Mutations in a nanobody designed against a Devosia LprI-like protein

The target was a lysozyme inhibitor LprI-like N-terminal domain-containing protein from Devosia.

Target sequence, possibly a single domain of the protein: MLKRYLFVLPMLLLISPGQADDVLDELSARSHVPVGELEDILADCETTQMAMNLCAFYDFVEADMNLEKIVQDNAEGMSKTETKAHLDEIAAWRSEAEGECNAAADEEAEGGSMRPMVYSYCMQEKLDQRATEEVEG

Starting nanobody, numbered sequentially along the chain: QVQLVESGGGLVQPGRSLRLSCAASGYIRIIYSMAWYRQAPGKQRELVASITIFGRTNYADSVKGRFTISRDNGKNTVYLQMNSLKPEDTAVYYCNVNWRDYWGQGTQVTVSS

Structure prediction before any mutation:
């Protein structure tokens, strides 16, 4: 599985004022929901389970983009070989995290409509934790 | 803008109890996880206890059996009942939501004879 590291390319542009817009754009791309509809849904997260799931997905995407930015920043001090090794390590860690969060979501949601919300917050926690380790290491 | 307000700290003797509370306001997304962290002078902030919207809890080994976390989802408030307090529990206690880097001023707990 190649995650494509799509978030690495936007980091080269040093996008500042549109960072909140960048999360919404990425959420739109991943969810296939137009930005305008997402804005309406995100304004009131507790109206339906679908709204709760998308709001949780926003928090997951935000954490994911933050980790990618930190990894990209850390790469500025690395050789090409070191960068590839670290990206491979991140990819392996991500695959394990995804497996753990799928298992947690299956256990907690038992096939119910809240499954995406449980998965998203499980992933957000792991992504935030990894981001902290990347900054400190 | 999320605001976190911790309260309930104080100076107490070893073996006594305290109950901390924290109200979260201004948060517009789902408050899925609420947690208590603590930071003693010269140490890194550490997780004490966490609780999910479904009521599943996690505790640091050093506090298991002595501390109980609970939450009131209708008030966006998390509580920490701290029993059998030890000098090692002395720290500033902070609440946290959804593992985000948003922190209040915290509440000081000092356990001393």
């Amino acid at each position: 599985m190649l995650k494509r590291y799509l978030f690495v390319l936007p980091m080269l542009l040093l996008i500042s004022p549109g960072q909140a817009d960048d999360v919404l754009d990425e959420l739109s791309a991943r969810s296939h929901v137009p930005v305008g509809e997402l804005e309406d849904i995100l304004a009131d997260c507790e109206t339906t389970q679908m709204a709760m799931n998308l709001c949780a997905f926003y928090d997951f995407v935000e954490a994911d983009m933050n980790l990618e930015k930190i990894v990209q920043d850390n790469a500025e001090g690395m050789s090409k070989t070191e960068t590839k090794a670290h990206l491979d390590e991140i990819a392996a860690w991500r695959s394990e995290a995804e497996g753990e969060c799928n298992a947690a979501a299956d256990e907690e949601a038992e096939g119910g409509s809240m499954r995406p919300m449980v998965y998203s917050y499980c992933m957000q926690e792991k992504l935030d934790q990894r981001a902290t380790e990347e900054v400190e290491g | 803008q999320v605001q976190l307000v911790e309260s309930g700290g104080g100076l107490v003797q070893p073996g006594r109890s305290l109950r901390l509370s924290c109200a979260a306001s201004g948060y517009i997304r789902i408050i899925y996880s609420m947690a208590w962290y603590r930071q003693a002078p010269g140490k890194q902030r550490e997780l004490v206890a966490s609780i999910t919207i479904f009521g599943r809890t996690n505790y640091a080994d050093s506090v298991k059996g002595r501390f109980t976390i609970s939450r009131d989802n209708g008030k966006n408030t998390v509580y920490l009942q701290m029993n059998s307090l030890k000098p090692e529990d002395t720290a500033v206690y902070y609440c946290n939501v959804n593992w985000r880097d948003y922190w209040g001023q915290g509440t000081q707990v000092t356990v001393s004879s």

All structures and changes in binding described here came from computation, and none was measured.

1. The first variant changed the binder's Arg100 to Lys, in CDR3. The arginine had formed salt bridges with the target's Glu62 and Asp128, hydrogen-bonded to the backbone of Asp59 and rested against Gln124. Placed in the starting design, which served as the initial baseline, the mutation seemed highly unfavorable to predicted binding. No reliable bound structure emerged, and Arg100 was kept. Lysine preserves the positive charge, so the site probably depended on arginine's broad guanidinium group, which can donate hydrogen bonds in several directions at once.

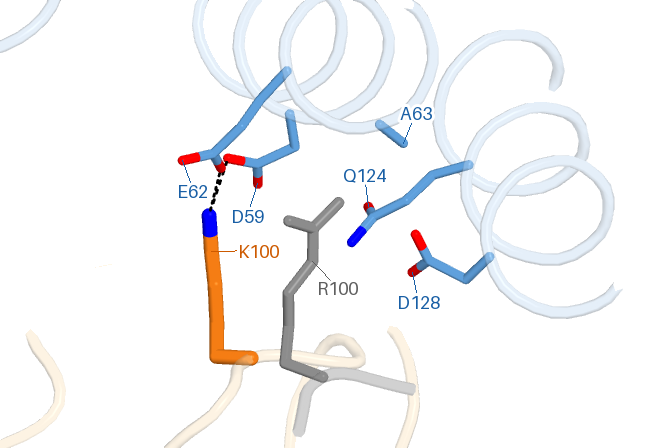
Arg100 to Lys near target residues Asp59, Glu62, Gln124 and Asp128, with the old side chain in gray, the new one in orange and the target's residues in blue. In every panel, a dashed line is a polar contact in that particular model; the discussion ignores those that don't recur across predictions.

2. Next door in CDR3, the binder's Trp99 was changed to Tyr. The tryptophan had lain against the target's Tyr121 and Glu125 and made a hydrogen bond to the latter. The mutation was predicted to make a much looser binder than the baseline and was dropped. The variant's position on the target was uncertain. Tyrosine's rigid ring and hydroxyl may have fitted the space poorly, although the original contacts alone did not explain so large a loss.

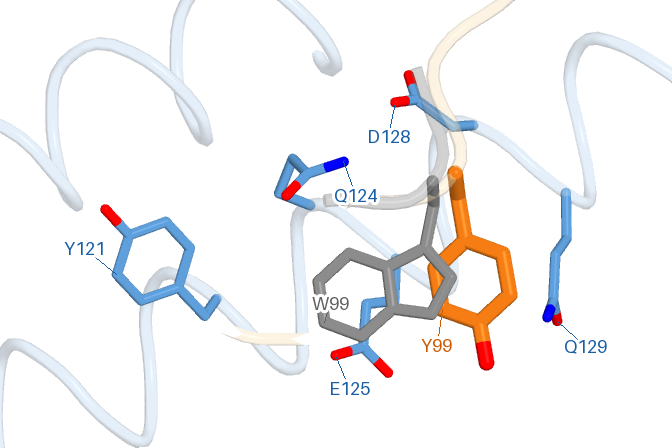
Trp99 to Tyr, shown with the target's Tyr121, Gln124, Glu125 and Asp128.

3. In CDR2, the binder's Arg56 was changed to Gly, removing a side chain that had lain along the target's Glu108 and formed a salt bridge with it. According to the model, this likely diminished binding sharply. No dependable complex was obtained, and the baseline stood. Glycine offers neither reach nor positive charge toward an acidic neighbor, and it may also have made the loop more flexible.

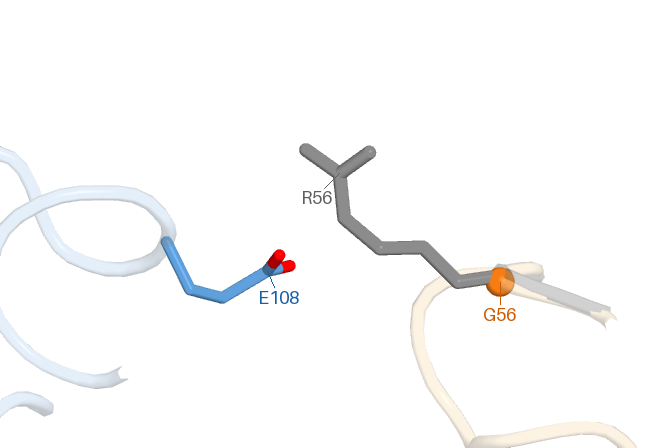
Arg56 to Gly, overlaid on the baseline's pose beside the target's Glu108.

4. Also in CDR2, the binder's Phe54 was changed to Leu. Its ring had contacted the target's Glu108, Met114 and Met117. Relative to the baseline, the mutation was predicted to benefit binding, and the variant became the new baseline. Leu54 leaned on Met114 alone, while over in CDR1 the binder's Arg29 gained contact with the target's Cys55. Leucine kept a hydrophobic surface against methionine, and its smaller size may have let the whole nanobody settle more comfortably.

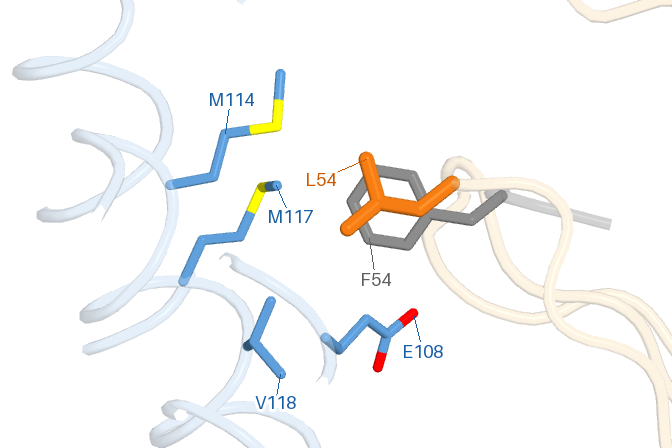
Phe54 to Leu, shown with the target's Glu108, Met114 and Met117.

5. The binder's Arg29 was then changed to Ile. This CDR1 arginine had stretched across the target's Cys45, Cys55 and Tyr58 and formed a salt bridge with Asp59. The mutation rendered the nanobody far less potent in predicted binding and was discarded. The model could not place the variant with confidence. Isoleucine is hydrophobic enough for the cysteines and the tyrosine, but it is short, branched and uncharged, so it probably could not span that surface and also pair with Asp59.

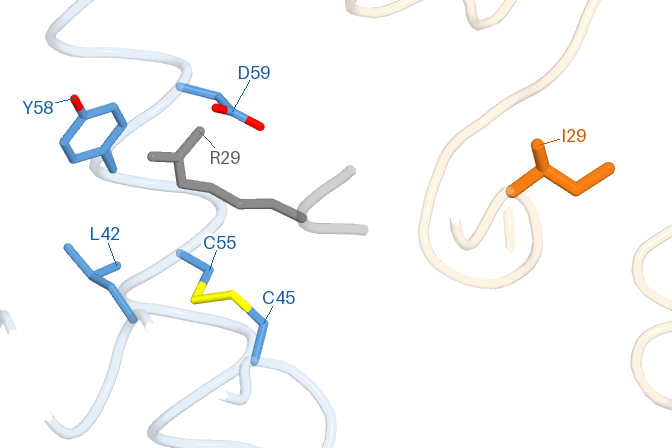
Arg29 to Ile, overlaid on the baseline's pose near the target's Cys45, Cys55, Tyr58 and Asp59.

6. In CDR3, the binder's Asn98 was changed to Asp. The asparagine had been linked to the target's Gln124 by a backbone hydrogen bond. In the baseline, this mutation appeared strongly unfavorable to modelled binding, and it was not retained. No trustworthy binding arrangement was found. A backbone bond need not be lost when a side chain changes, so that contact did not explain the result. One possibility was that the added negative charge was repelled by nearby target acids such as Asp59 and Glu125.

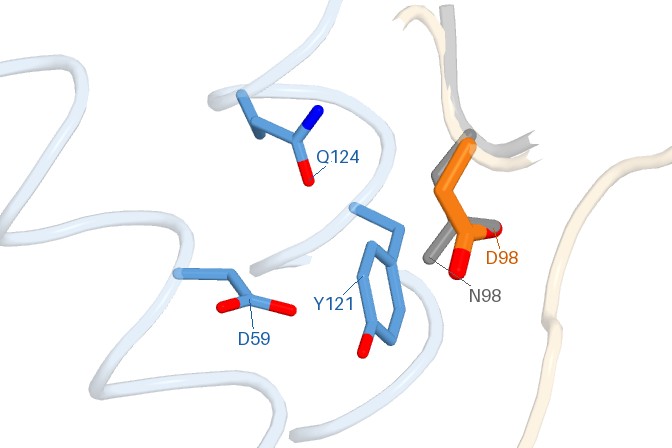
Asn98 to Asp, overlaid on the baseline's pose near the target's Asp59, Tyr121 and Gln124.

7. This variant combined Tyr32 to Leu in the binder's CDR1 with Trp99 to Asn in its CDR3. Tyr32 had sat against the target's Met117 and Tyr121, while Trp99 had contacted Tyr121 and hydrogen-bonded to Glu125. Together the mutations likely made a far looser binder than the baseline, by prediction, and neither was kept. The complex was too uncertain to show new contacts. Losing aromatic rings on both sides of the target's Tyr121 may have weakened that patch, but the effect could not be assigned to either mutation alone.

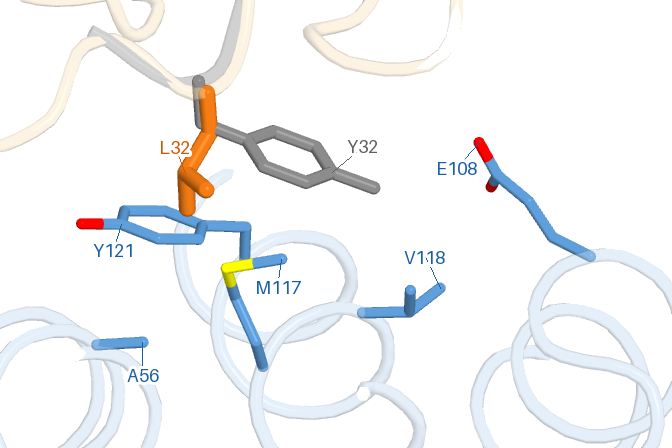
Tyr32 to Leu, overlaid on the baseline's pose near the target's Met117, Val118 and Tyr121.

8. The binder's Arg100 was changed to Tyr. In the baseline, the arginine bridged the target's Glu62 and Asp128 and touched Gln124. The model indicated that the mutation likely reduced binding greatly, so Arg100 stayed. The variant had no well-defined placement. Tyrosine can donate a hydrogen bond but has no positive charge to offset the carboxylates. Taken with the lysine result, this suggested that the site needed both the charge and the shape of arginine.

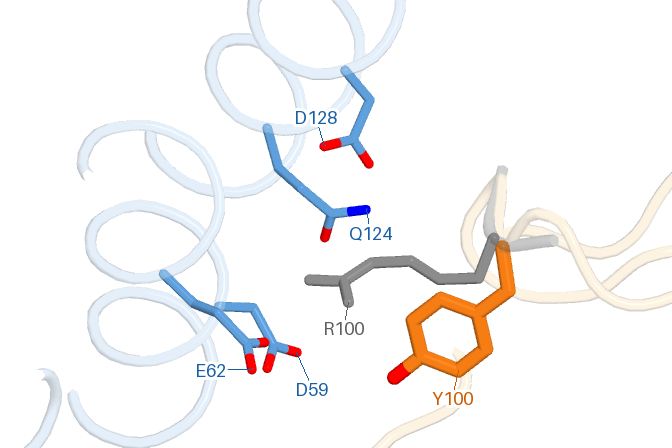
Arg100 to Tyr, overlaid on the baseline's pose near the target's Glu62, Gln124 and Asp128.

9. The binder's Arg56, still lying against the target's Glu108 and salt-bridged to it, was changed to Asn. Compared with the baseline, the mutation was predicted to be severely detrimental to binding, and it was set aside. No credible bound structure resulted. Asparagine is polar but short and neutral, and it fared like glycine, which suggested that length, positive charge or both mattered beside Glu108.

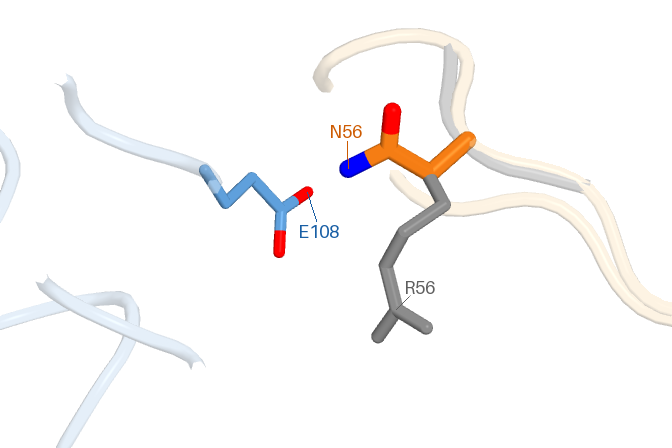
Arg56 to Asn, overlaid on the baseline's pose beside the target's Glu108.

10. The binder's Asn98, with its backbone hydrogen bond to the target's Gln124, was changed to Tyr. This left the nanobody much less potent at binding in the prediction, and the baseline was unchanged. How the variant would sit remained unresolved. Since tyrosine is neutral, charge repulsion could not account for every loss at this position. The large ring may have crowded the target helix bearing Tyr121 and Gln124 or distorted CDR3.

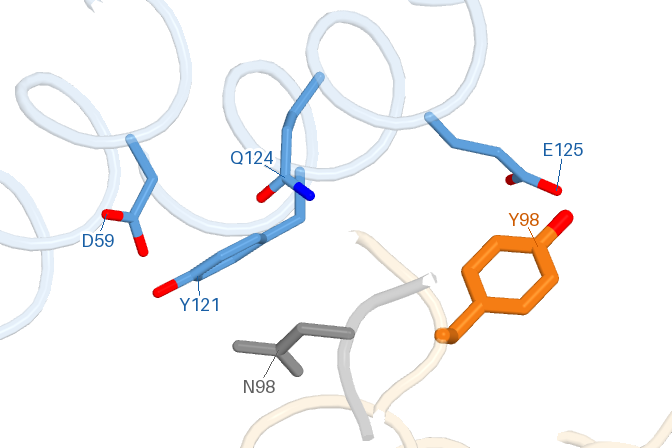
Asn98 to Tyr, overlaid on the baseline's pose near the target's Tyr121, Gln124 and Glu125.

11. The binder's Trp99 was changed to Gly, deleting the ring that had covered the target's Tyr121 and Glu125 and hydrogen-bonded to Glu125. Placed in the baseline, the mutation seemed favorable to predicted binding, and it was carried forward. Gly99 only grazed Glu125 and Asp128. Elsewhere, the binder's Tyr32 gained contact with Val118 and its Asn98 with Tyr121, while Arg56 stayed against Glu108 but lost its salt bridge. Tryptophan's contacts thus appeared dispensable. Glycine may have supplied room or backbone freedom that tyrosine could not, letting neighboring residues move closer to the target.

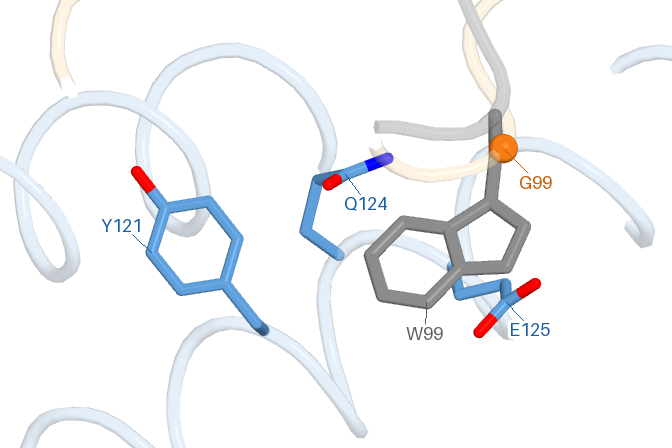
Trp99 to Gly, shown with the target's Tyr121, Gln124 and Glu125.

12. The next variant paired Ile53 to Leu with Arg56 to Lys, both in the binder's CDR2. Ile53 had only brushed the target's Met52 and Met117, and Arg56 had rested against Glu108. The pair was predicted to make a tighter binder than the baseline, and both mutations were adopted. Leu53 made fuller contact with Met117, and Lys56 kept the contact with Glu108. Leucine branches farther from the backbone than isoleucine, which may have suited the methionine surface, while lysine preserved the length and charge that glycine and asparagine lacked. Their separate contributions were unknown.

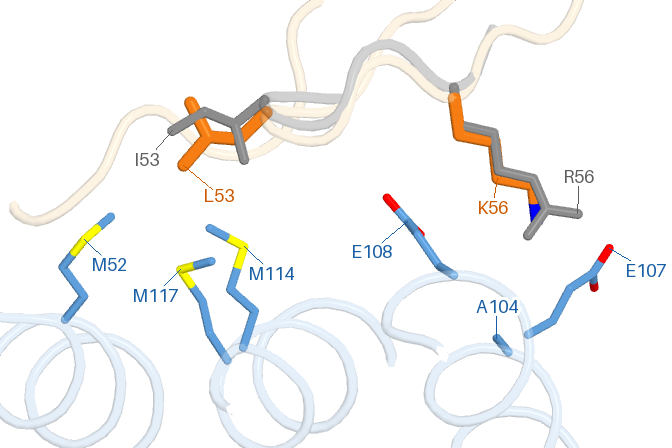
Ile53 to Leu and Arg56 to Lys, shown with the target's Met52, Glu108, Met114 and Met117.

13. The binder's Arg29 was changed to Tyr. The arginine now lay against the target's Cys45, Cys55, Tyr58 and Asp59 and retained its salt bridge to Asp59. From what the model showed, the mutation likely weakened binding substantially, and it was rejected. No convincing complex formed. Tyrosine offers more reach than isoleucine and a polar tip, yet it fared similarly, pointing to a need for arginine's charge or flexibility.

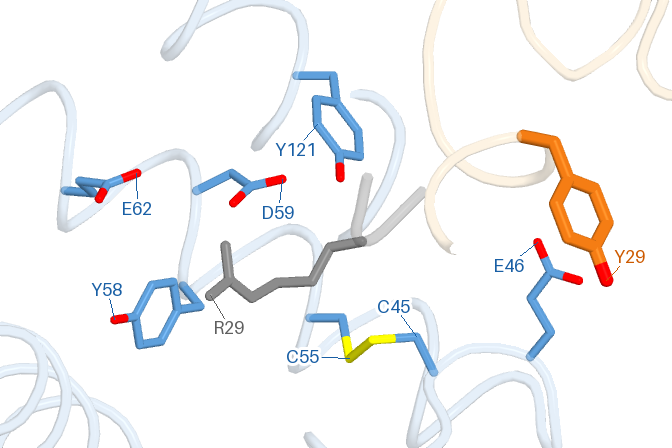
Arg29 to Tyr, overlaid on the baseline's pose near the target's Cys45, Cys55, Tyr58 and Asp59.

14. The binder's Asn98 was changed to Thr. By this stage the asparagine touched the target's Tyr121 as well as making the backbone hydrogen bond to Gln124. Relative to the baseline, the mutation was expected to be highly detrimental to binding, so Asn98 remained. The variant could not be positioned reliably. With acidic, aromatic and small polar replacements all faring poorly, asparagine's particular shape and amide may have helped hold CDR3 in place, though the contacts did not establish this.

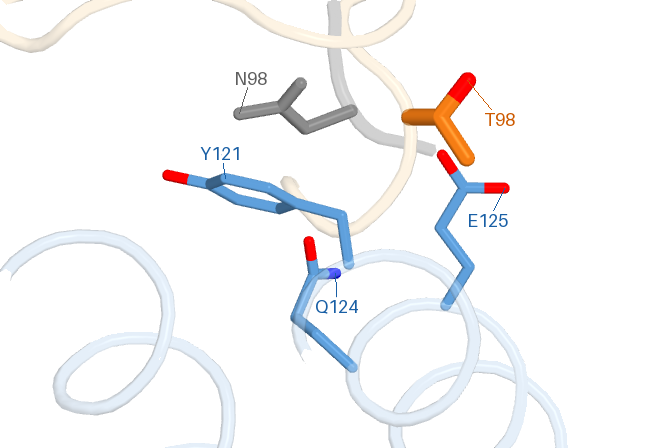
Asn98 to Thr, overlaid on the baseline's pose near the target's Tyr121, Gln124 and Glu125.

15. In CDR2, the binder's Thr52 was changed to Ser. The threonine had pressed against the target's Glu108 and hydrogen-bonded to it. The mutation rendered the nanobody neither appreciably more nor less potent in predicted binding, and the baseline kept Thr52. Ser52 retained the hydrogen bond but gave up the close packing. This suggested that the shared hydroxyl was the useful feature and that threonine's methyl group added little.

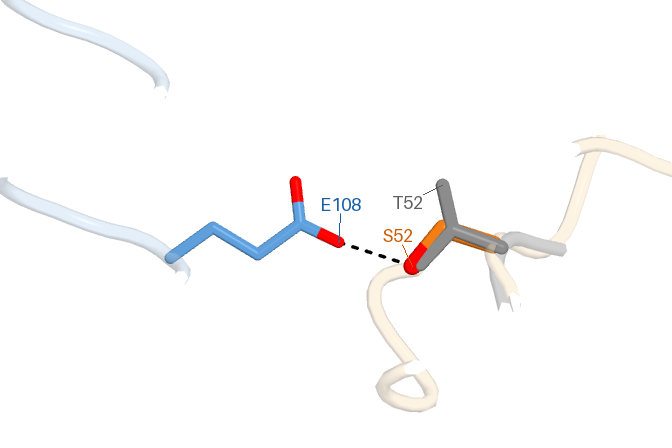
Thr52 to Ser, shown beside the target's Glu108.

16. This variant combined Arg29 to Phe with Tyr32 to Glu in the binder's CDR1. Arg29 had contacted the target's Cys45, Cys55 and Tyr58 and paired with Asp59. Tyr32 had nestled against Met117, Val118 and Tyr121 and hydrogen-bonded to Glu108. In the baseline, the pair seemed very unfavorable to predicted binding, and neither mutation was kept. No bound structure could be trusted. Phenylalanine could not form the salt bridge, and glutamate would have brought a negative charge to a hydrophobic patch beside Glu108. Either could have been responsible.

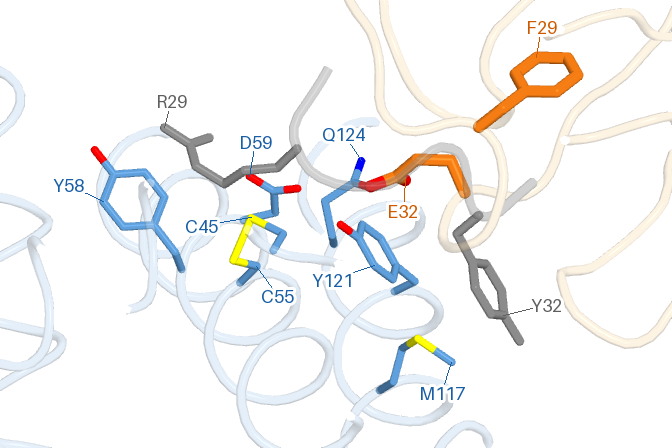
Arg29 to Phe and Tyr32 to Glu, overlaid on the baseline's pose near the target's Cys55, Tyr58, Asp59, Met117 and Tyr121.

The best design overall was variant 12, carrying Ile53 to Leu, Phe54 to Leu, Arg56 to Lys and Trp99 to Gly. It was predicted to bind far better than the starting nanobody, and its interface was modelled with confidence.

Final sequence: QVQLVESGGGLVQPGRSLRLSCAASGYIRIIYSMAWYRQAPGKQRELVASITLLGKTNYADSVKGRFTISRDNGKNTVYLQMNSLKPEDTAVYYCNVNGRDYWGQGTQVTVSS

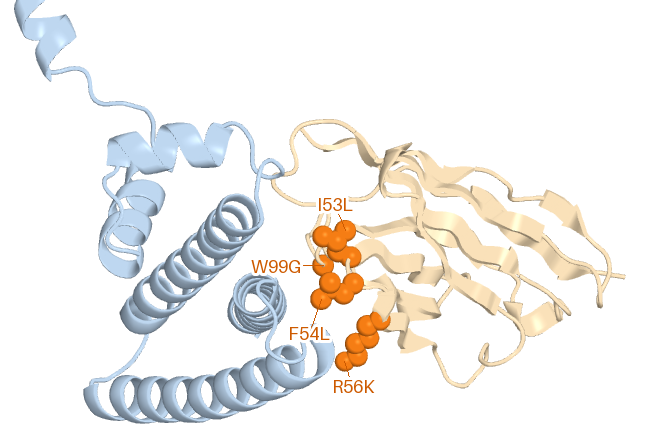
The whole final complex, with the target in pale blue, the binder in pale orange and the side chains that differ from the start as orange spheres.

Against this largely helical site, the predictions favored a binder with arginines for the acidic residues and well-fitted hydrophobic groups for the surface between them. The binder's Arg29 paired with the target's Asp59 while covering Cys45, Cys55 and Tyr58, and its Arg100 bridged Glu62 and Asp128. No tested replacement was tolerated at either position, not even lysine at 100. The binder's Asn98, against the target's Tyr121 and Gln124, was similarly sensitive.

On the hydrophobic surface, the predictions favored leucine at binder position 54, against the target's Met114, and accommodated leucine at 53, against Met117. The binder's Ile30 met Met52, Cys55 and Tyr121, and its Tyr32 covered Met117, Val118 and Tyr121, although Ile30 was never varied and Tyr32 never on its own. Around the target's Glu108, the predictions supported a small hydroxyl-bearing residue at binder position 52 and a long, positively charged one at 56. At 99 they preferred glycine to either aromatic residue tried. They argued against removing positive charge from 29, 56 or 100, against acidic, bulky or beta-branched residues at 98, and against assuming that a larger side chain with more contacts would improve predicted binding.